Student: The target is the cytochrome b561 and DOMON domain-containing protein At5g47530-like from Petrosaviidae, possibly just one domain of it.

Target sequence: MASQFKVVLIFTMAVSSFLSSSVAQQTCSSYTFSNNKAFNSCTELPHLGASLYYTLAPSSDTINVAFKAPQSSDGWVAWGLNPKSTKMVGSQAIVAFFHSNGSMIAYPTQLDSYAPSMAPEDLSFPVSDMAAEYVKNEMIIYATLKLPGGSTKFNHVWQEGSSVANDVPQAHSTSGGNIESLGTIDFQ

Starting minibinder: DEEFDRFMKNPRARAFMMEGLELLRTGKYTKRQVIDWLYKESRKRGLGISYRVGEKFMEWLDIHVMY

Here is the predicted structure of the unmutated complex.
Amino acid sequence: MASQFKVVLIFTMAVSSFLSSSVAQQTCSSYTFSNNKAFNSCTELPHLGASLYYTLAPSSDTINVAFKAPQSSDGWVAWGLNPKSTKMVGSQAIVAFFHSNGSMIAYPTQLDSYAPSMAPEDLSFPVSDMAAEYVKNEMIIYATLKLPGGSTKFNHVWQEGSSVANDVPQAHSTSGGNIESLGTIDFQ
Amino acid sequence: DEEFDRFMKNPRARAFMMEGLELLRTGKYTKRQVIDWLYKESRKRGLGISYRVGEKFMEWLDIHVMY
């Protein structure tokens, strides 16, 4: 019991409610990446069961990120920033899925309409070391980004889609959590 | 916008407005053309969606729909 729950005797204040939430909601910090990667911070995102892991070194504008979300091997996931607005449209994203060659891939794309090509396109800020992994029914996107504009606070977006056709991700559902999968993040 | 929110909370009206999104997704129609279609077609379906509601729907799509 030492690790979680008798947060003992000081509980009658707000502490009891913190106890009931802390076990279920701190799971991102307990995750061990299979490739020996480690990140200094994580945030469980409010939709799609997704989590964002990130490391911003002191005095650096470069971050290492991992985006992790539940998904089937037939689907895709995406994570990105919108440096210009709080909208989904105009976002710049990294997309991951199982390519027909049998490998997980991660690639950058511009999401500037409701029918984007989903073709690879460079982002307006440097991105490197893109990779993807499929582990225990989750897709993971890895990337290194140079944050634009001298800020550590950004609008970010995420999505999942259930199908890929001819190596092209297909439109996501609008009847679930996808339409609310946006917000702000501070990488510091 | 109370009027727009009311239509979006109505399942039949929302499903109809999402047909407008499917028209946009074809790549064949502009936002203005889809707004005109929403206005005209909604009258045939007994929904009465105004041009103003159609314009709010386009703004809502920009915020909430990536693909």

Tutor: Every structure and binding effect here is a computed estimate, not a measurement.

Student: Is the effect of R25T+L61V+V65I on affinity positive, negative, or null?

Tutor: Negative, by prediction. Binder residues Arg25 (helix 2), Leu61 (helix 4) and Val65 (the tail) all rest against the target's Tyr114. Reshaping that cluster may loosen its fit around the ring, though the mutant cannot be placed reliably. The starting sequence remains the working design.

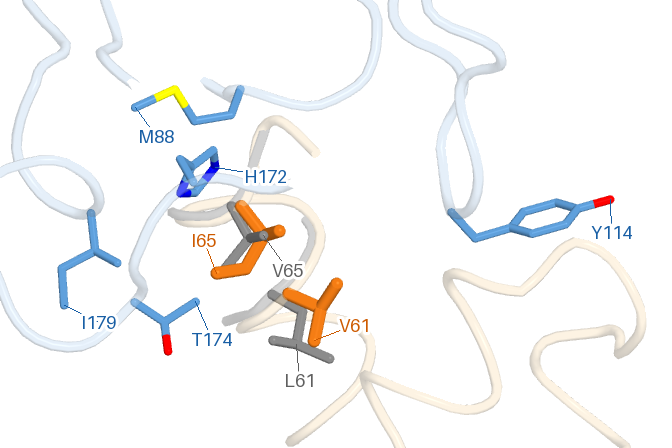
V65I+L61V near target Tyr114 and Thr174, with old side chains gray, new ones orange and target residues blue. Only one of the repeated predictions is pictured each time, with dashes for its possible hydrogen bonds; the text counts only contacts that most of the models share.

Student: Is binding worse or better with M58F+V65M+Y67I?

Tutor: It is predicted to be better, so this becomes the working design. In helix 4, Phe58 packs against target Tyr114, which methionine only grazes. Met65 trades Tyr114 for target His172. At the binder's tip, Ile67 keeps tyrosine's largely nonpolar site around target Trp76 and Met118, without the hydrogen bond to Pro169. Binder Arg14 gains a hydrogen bond to the target, while Asp62 loses those to Tyr114. No single mutation can take the credit.

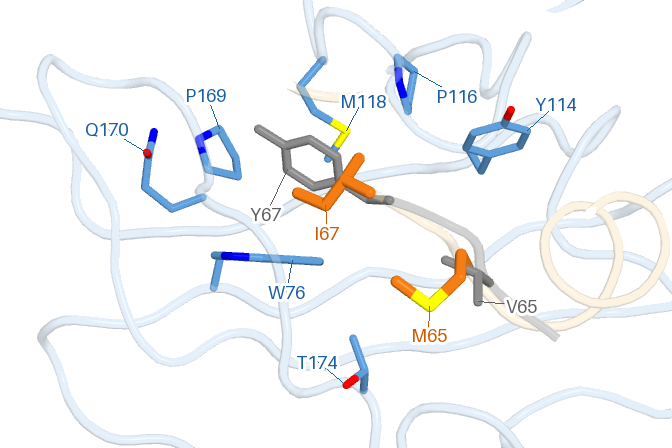
Y67I+V65M beside target Trp76, Met118, Pro169 and Thr174.

Student: Might F58L+H64Y be expected to bind more poorly?

Tutor: Yes, much poorer binding is expected. In helix 4, His64 lies against target Ile179 and hydrogen-bonds to its backbone. The longer tyrosine may miss that geometry, while Leu58 removes an aromatic neighbor of target Tyr114. The mutant's own contacts are uncertain.

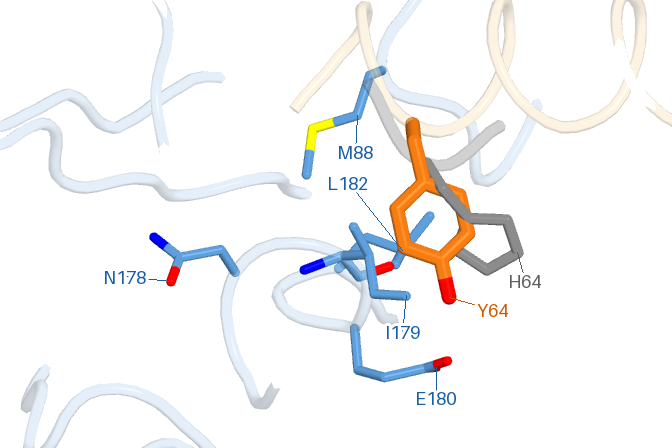
H64Y overlaid on the earlier pose, near target Met88 and Ile179.

Student: Would R14V+D62F be worth keeping?

Tutor: No, predicted binding declines sharply, with no dependable pose. Valine cannot reproduce the hydrogen bond from Arg14, in helix 2, to the backbone of target Thr174. Asp62, in helix 4, pairs backbone to backbone with target Val89, a close approach that a bulky ring might obstruct.

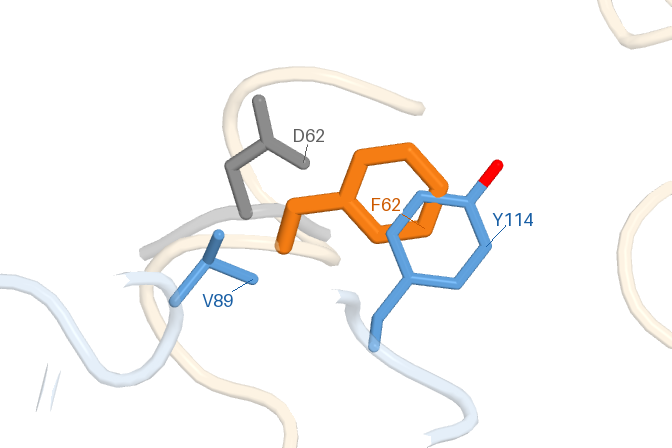
D62F overlaid on the earlier pose, beside target Val89 and Tyr114.

Student: Weaker or stronger: the binder with D62E+M66W?

Tutor: Weaker, as modelled. Glu62 does gain a salt bridge with target Lys87, and Trp66 occupies the tail methionine's pocket around target Leu111 and Val157. But binder Leu21 loses contact with target Tyr114, and Ile67 with target Pro169. The larger side chains may push the binder out of position.

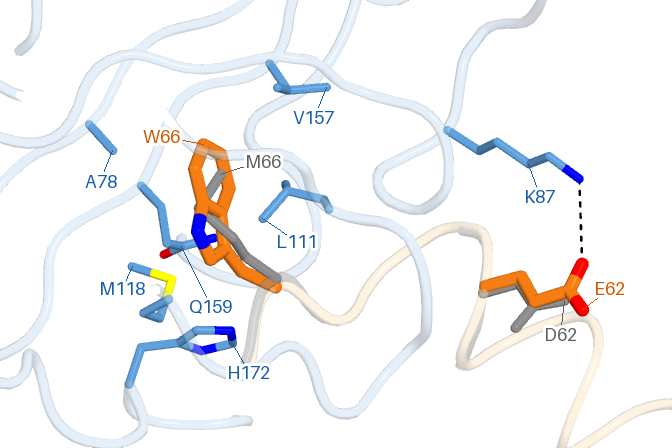
M66W+D62E among target Lys87, Leu111 and Val157.

Student: Does F7Q+I49F+F58M improve, impair, or maintain binding?

Tutor: It is predicted to impair it greatly, leaving the placement unclear. Only Phe58 has steady target contact, at Tyr114. Phe7 in helix 1 and Ile49 in a loop might support the binder's fold instead, but the contacts do not explain so large a drop.

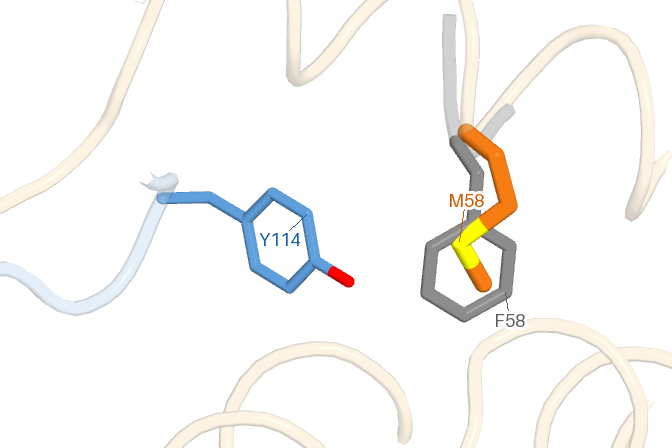
F58M beside target Tyr114.

Student: Is the effect of L21F+L61W+H64L positive, negative, or null?

Tutor: Strongly negative in the prediction, with no settled arrangement. Leu21, in helix 2, and Leu61 both touch target Tyr114, where bigger rings may cause crowding. Leu64 also lacks the polar side chain that bonds to target Ile179.

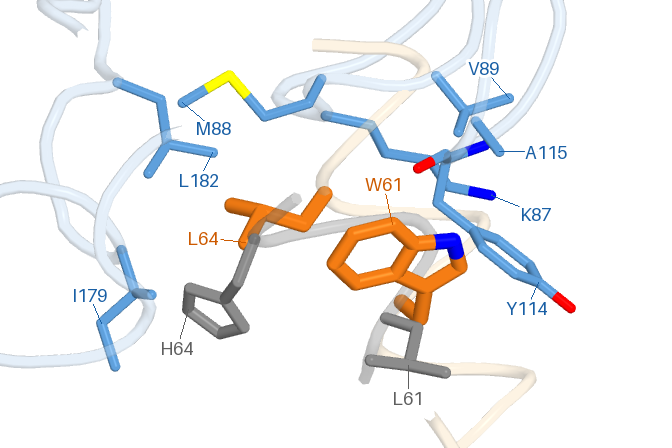
H64L+L61W overlaid on the earlier pose, near target Tyr114 and Ile179.

Student: Is binding worse or better with L24T+H64M+M66F?

Tutor: Far worse, as computed, and the new contacts are unreliable. Thr24 offers target Tyr114 less nonpolar surface from helix 2, and Met64 gives up histidine's hydrogen bonding. A rigid Phe66 may also fit the target's pocket less well than flexible methionine.

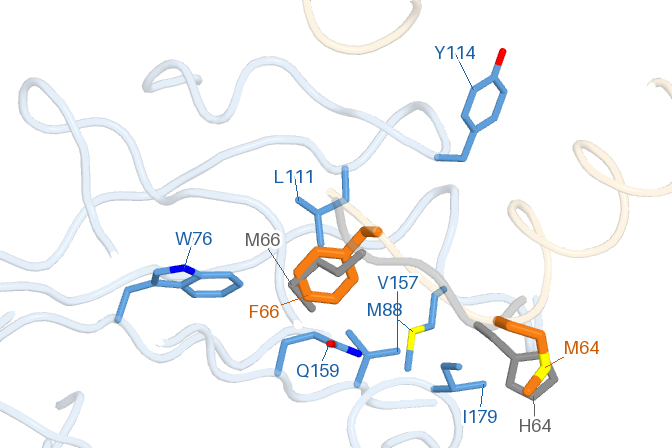
M66F+H64M near target Leu111, Val157 and Ile179.

Student: Might L24Y+I63Y+I67T bind more poorly?

Tutor: Yes, far poorer binding is expected, and no clear pose emerges. Leu24 touches target Tyr114, while Ile63, in helix 4, touches target Lys87 and shares a backbone hydrogen bond with Met88. Tyrosines may be too bulky there, and Thr67 too small and polar for the site around target Trp76.

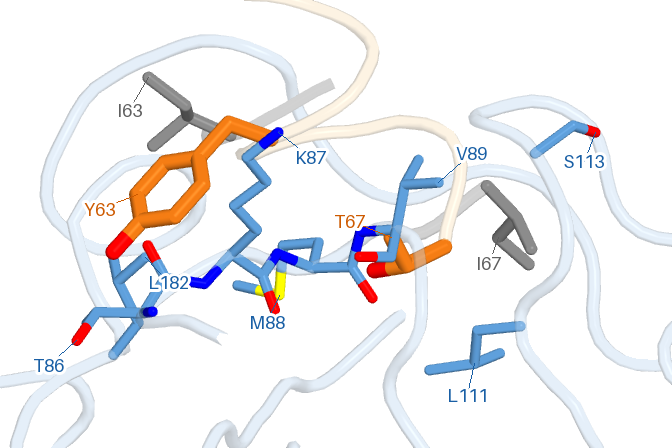
I67T+I63Y overlaid on the earlier pose, with target Lys87, Met88 and Leu111.

Student: Would F58M+I63V+M65V be worth keeping?

Tutor: Yes, predicted binding improves greatly, making this the working design. Positions 58 and 65 regain their starting residues: Met58 only brushes target Tyr114, while Val65 returns to it. Val63 keeps isoleucine's contacts. Binder Leu61 and Asp62 now hydrogen-bond to Tyr114, suggesting that the smaller side chains together let helix 4 seat better.

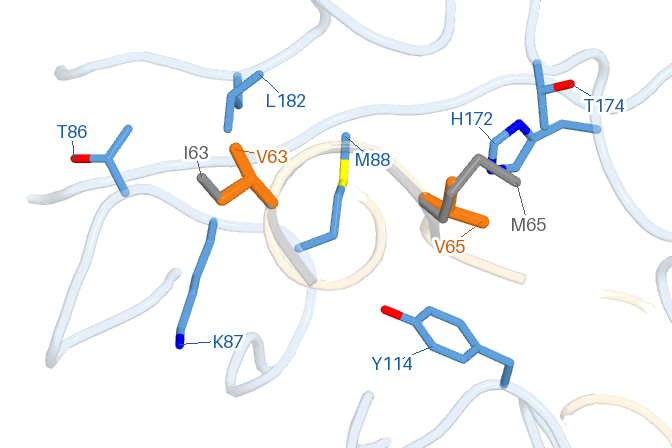
M65V+I63V beside target Lys87, Met88 and Tyr114.

Student: Weaker or stronger with T26I+D62Y+V63Q?

Tutor: Much weaker, by prediction, without a trustworthy pose. Thr26, in helix 2, only skims target Ala115, so the other positions are likelier causes. Tyr62 removes the carboxylate that bonds to target Tyr114, and both it and Gln63 might disturb backbone pairing with target Met88 and Val89.

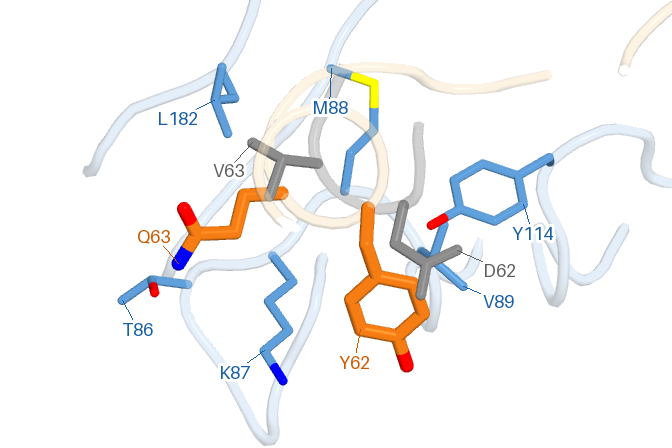
D62Y+V63Q near target Met88, Val89 and Tyr114.

Student: Estimate whether R25I+T26I+H64Y improves, impairs, or maintains binding.

Tutor: Severe impairment is predicted, and the binder's position is unresolved. Arg25 and Thr26 make only glancing contacts in the working design. Suspicion again falls on losing His64's bond to target Ile179, although adjacent branched isoleucines might also unsettle helix 2.

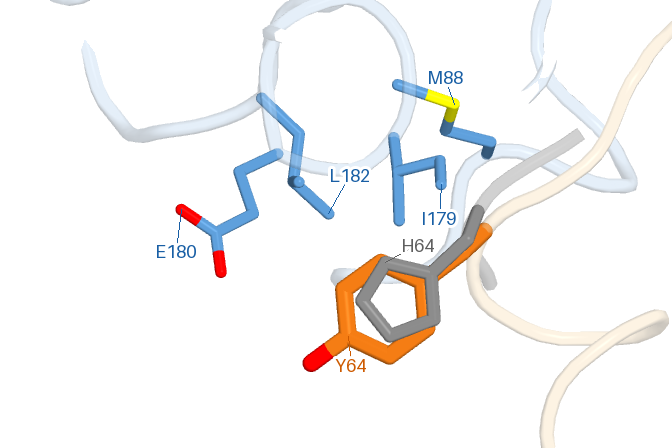
H64Y near target Ile179, Glu180 and Leu182.

Student: Is the effect of V63R+I67P positive, negative, or null?

Tutor: The computed effect is strongly negative, with no convincing pose. Ile67's backbone hydrogen-bonds to target His172, and proline, which constrains the backbone and lacks an amide hydrogen, could disrupt that. Arg63 would also bring positive charge near target Lys87.

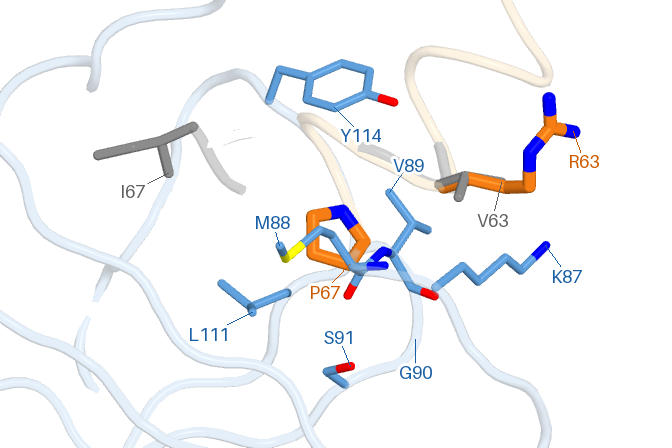
I67P+V63R overlaid on the earlier pose, with target Lys87, Met88 and Tyr114.

Student: Is binding worse or better with L61V+D62E+M66W?

Tutor: Worse, as modelled. Val61 still touches target Tyr114, but neither it nor Glu62 hydrogen-bonds to it, and Glu62 loses the backbone bond to target Met88. Trp66 again enters the pocket, and binder Arg25 gains a bond to target His172, apparently without making up for those losses.

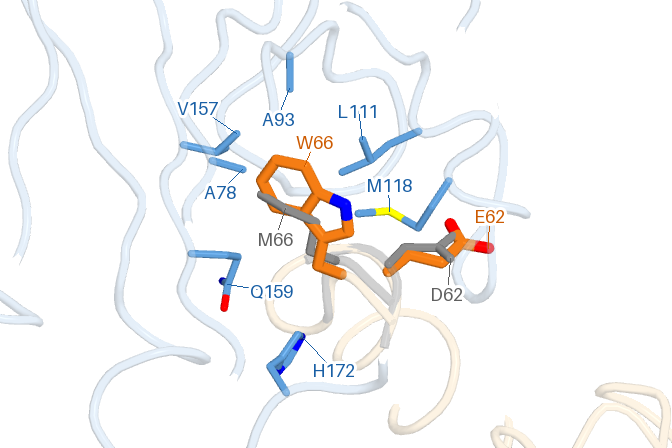
M66W+D62E with target Leu111, Met118 and Val157.

Student: Might R14T+I67Y be expected to bind more poorly?

Tutor: Yes, it is expected to bind much more poorly. Thr14 loses arginine's bond to target Thr174, and binder Met18 loses contact there too. Tyr67 regains its hydrogen bond to the backbone of target Pro169, so adding a bond guarantees nothing. Either mutation could be responsible.

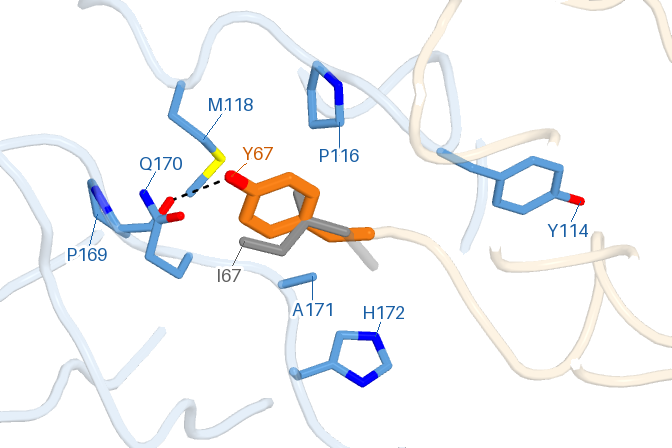
I67Y among target Pro116, Met118, Pro169 and His172.

Student: Would F7L+I67F be worth keeping?

Tutor: Yes, predicted binding improves, and both mutations are kept. Phe67 retains the backbone bond to target His172 and reaches Leu111, Tyr114 and Pro116, leaving Ser117 and Pro169. A ring without a hydroxyl plausibly suits this nonpolar site. Binder Arg25 gains a bond to His172's backbone, while Arg14 loses its bond to target Thr174, which therefore seems dispensable. Leu7 has no steady target contact, but an indirect contribution remains possible.

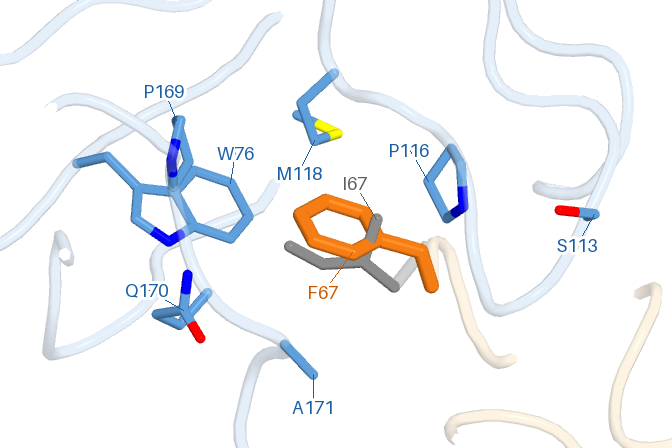
I67F among target Trp76, Pro116 and Met118.

Student: Which design comes out best overall?

Tutor: This one, carrying F7L+I63V+Y67F relative to the start. It is predicted to bind far better than the starting binder, with a confidently modelled interface.

Final sequence: DEEFDRLMKNPRARAFMMEGLELLRTGKYTKRQVIDWLYKESRKRGLGISYRVGEKFMEWLDVHVMF

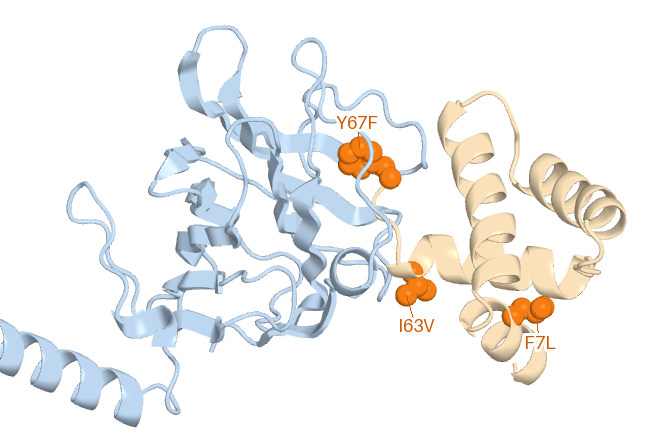
The final complex, with the target pale blue, the binder pale orange and the F7L+I63V+Y67F side chains as orange spheres.

Student: What does this target want from a binder?

Tutor: The predictions favor a nonpolar tail: flexible Met66 in the pocket around target Leu111 and Val157, and Phe67 against target Trp76 and Met118, both with backbone bonds to His172. Isoleucine also serves at 67. They favor surrounding target Tyr114 with binder Leu21, Leu24, Arg25, Leu61 and Val65, while a short Asp62 hydrogen-bonds to it. Asp62 and compact Val63 pair with the target's backbone at Met88 and Val89, and binder Trp60 and His64 hold target Ile179.

The predictions disfavor mutants with bulky rings at 21, 24, 61 to 63 or 66, any tested replacement of Asp62 or His64, and threonine or proline at 67. Mutants replacing Arg14 also fare badly, for less clear reasons. Since every mutant combines changes, each preference for a single position remains an inference.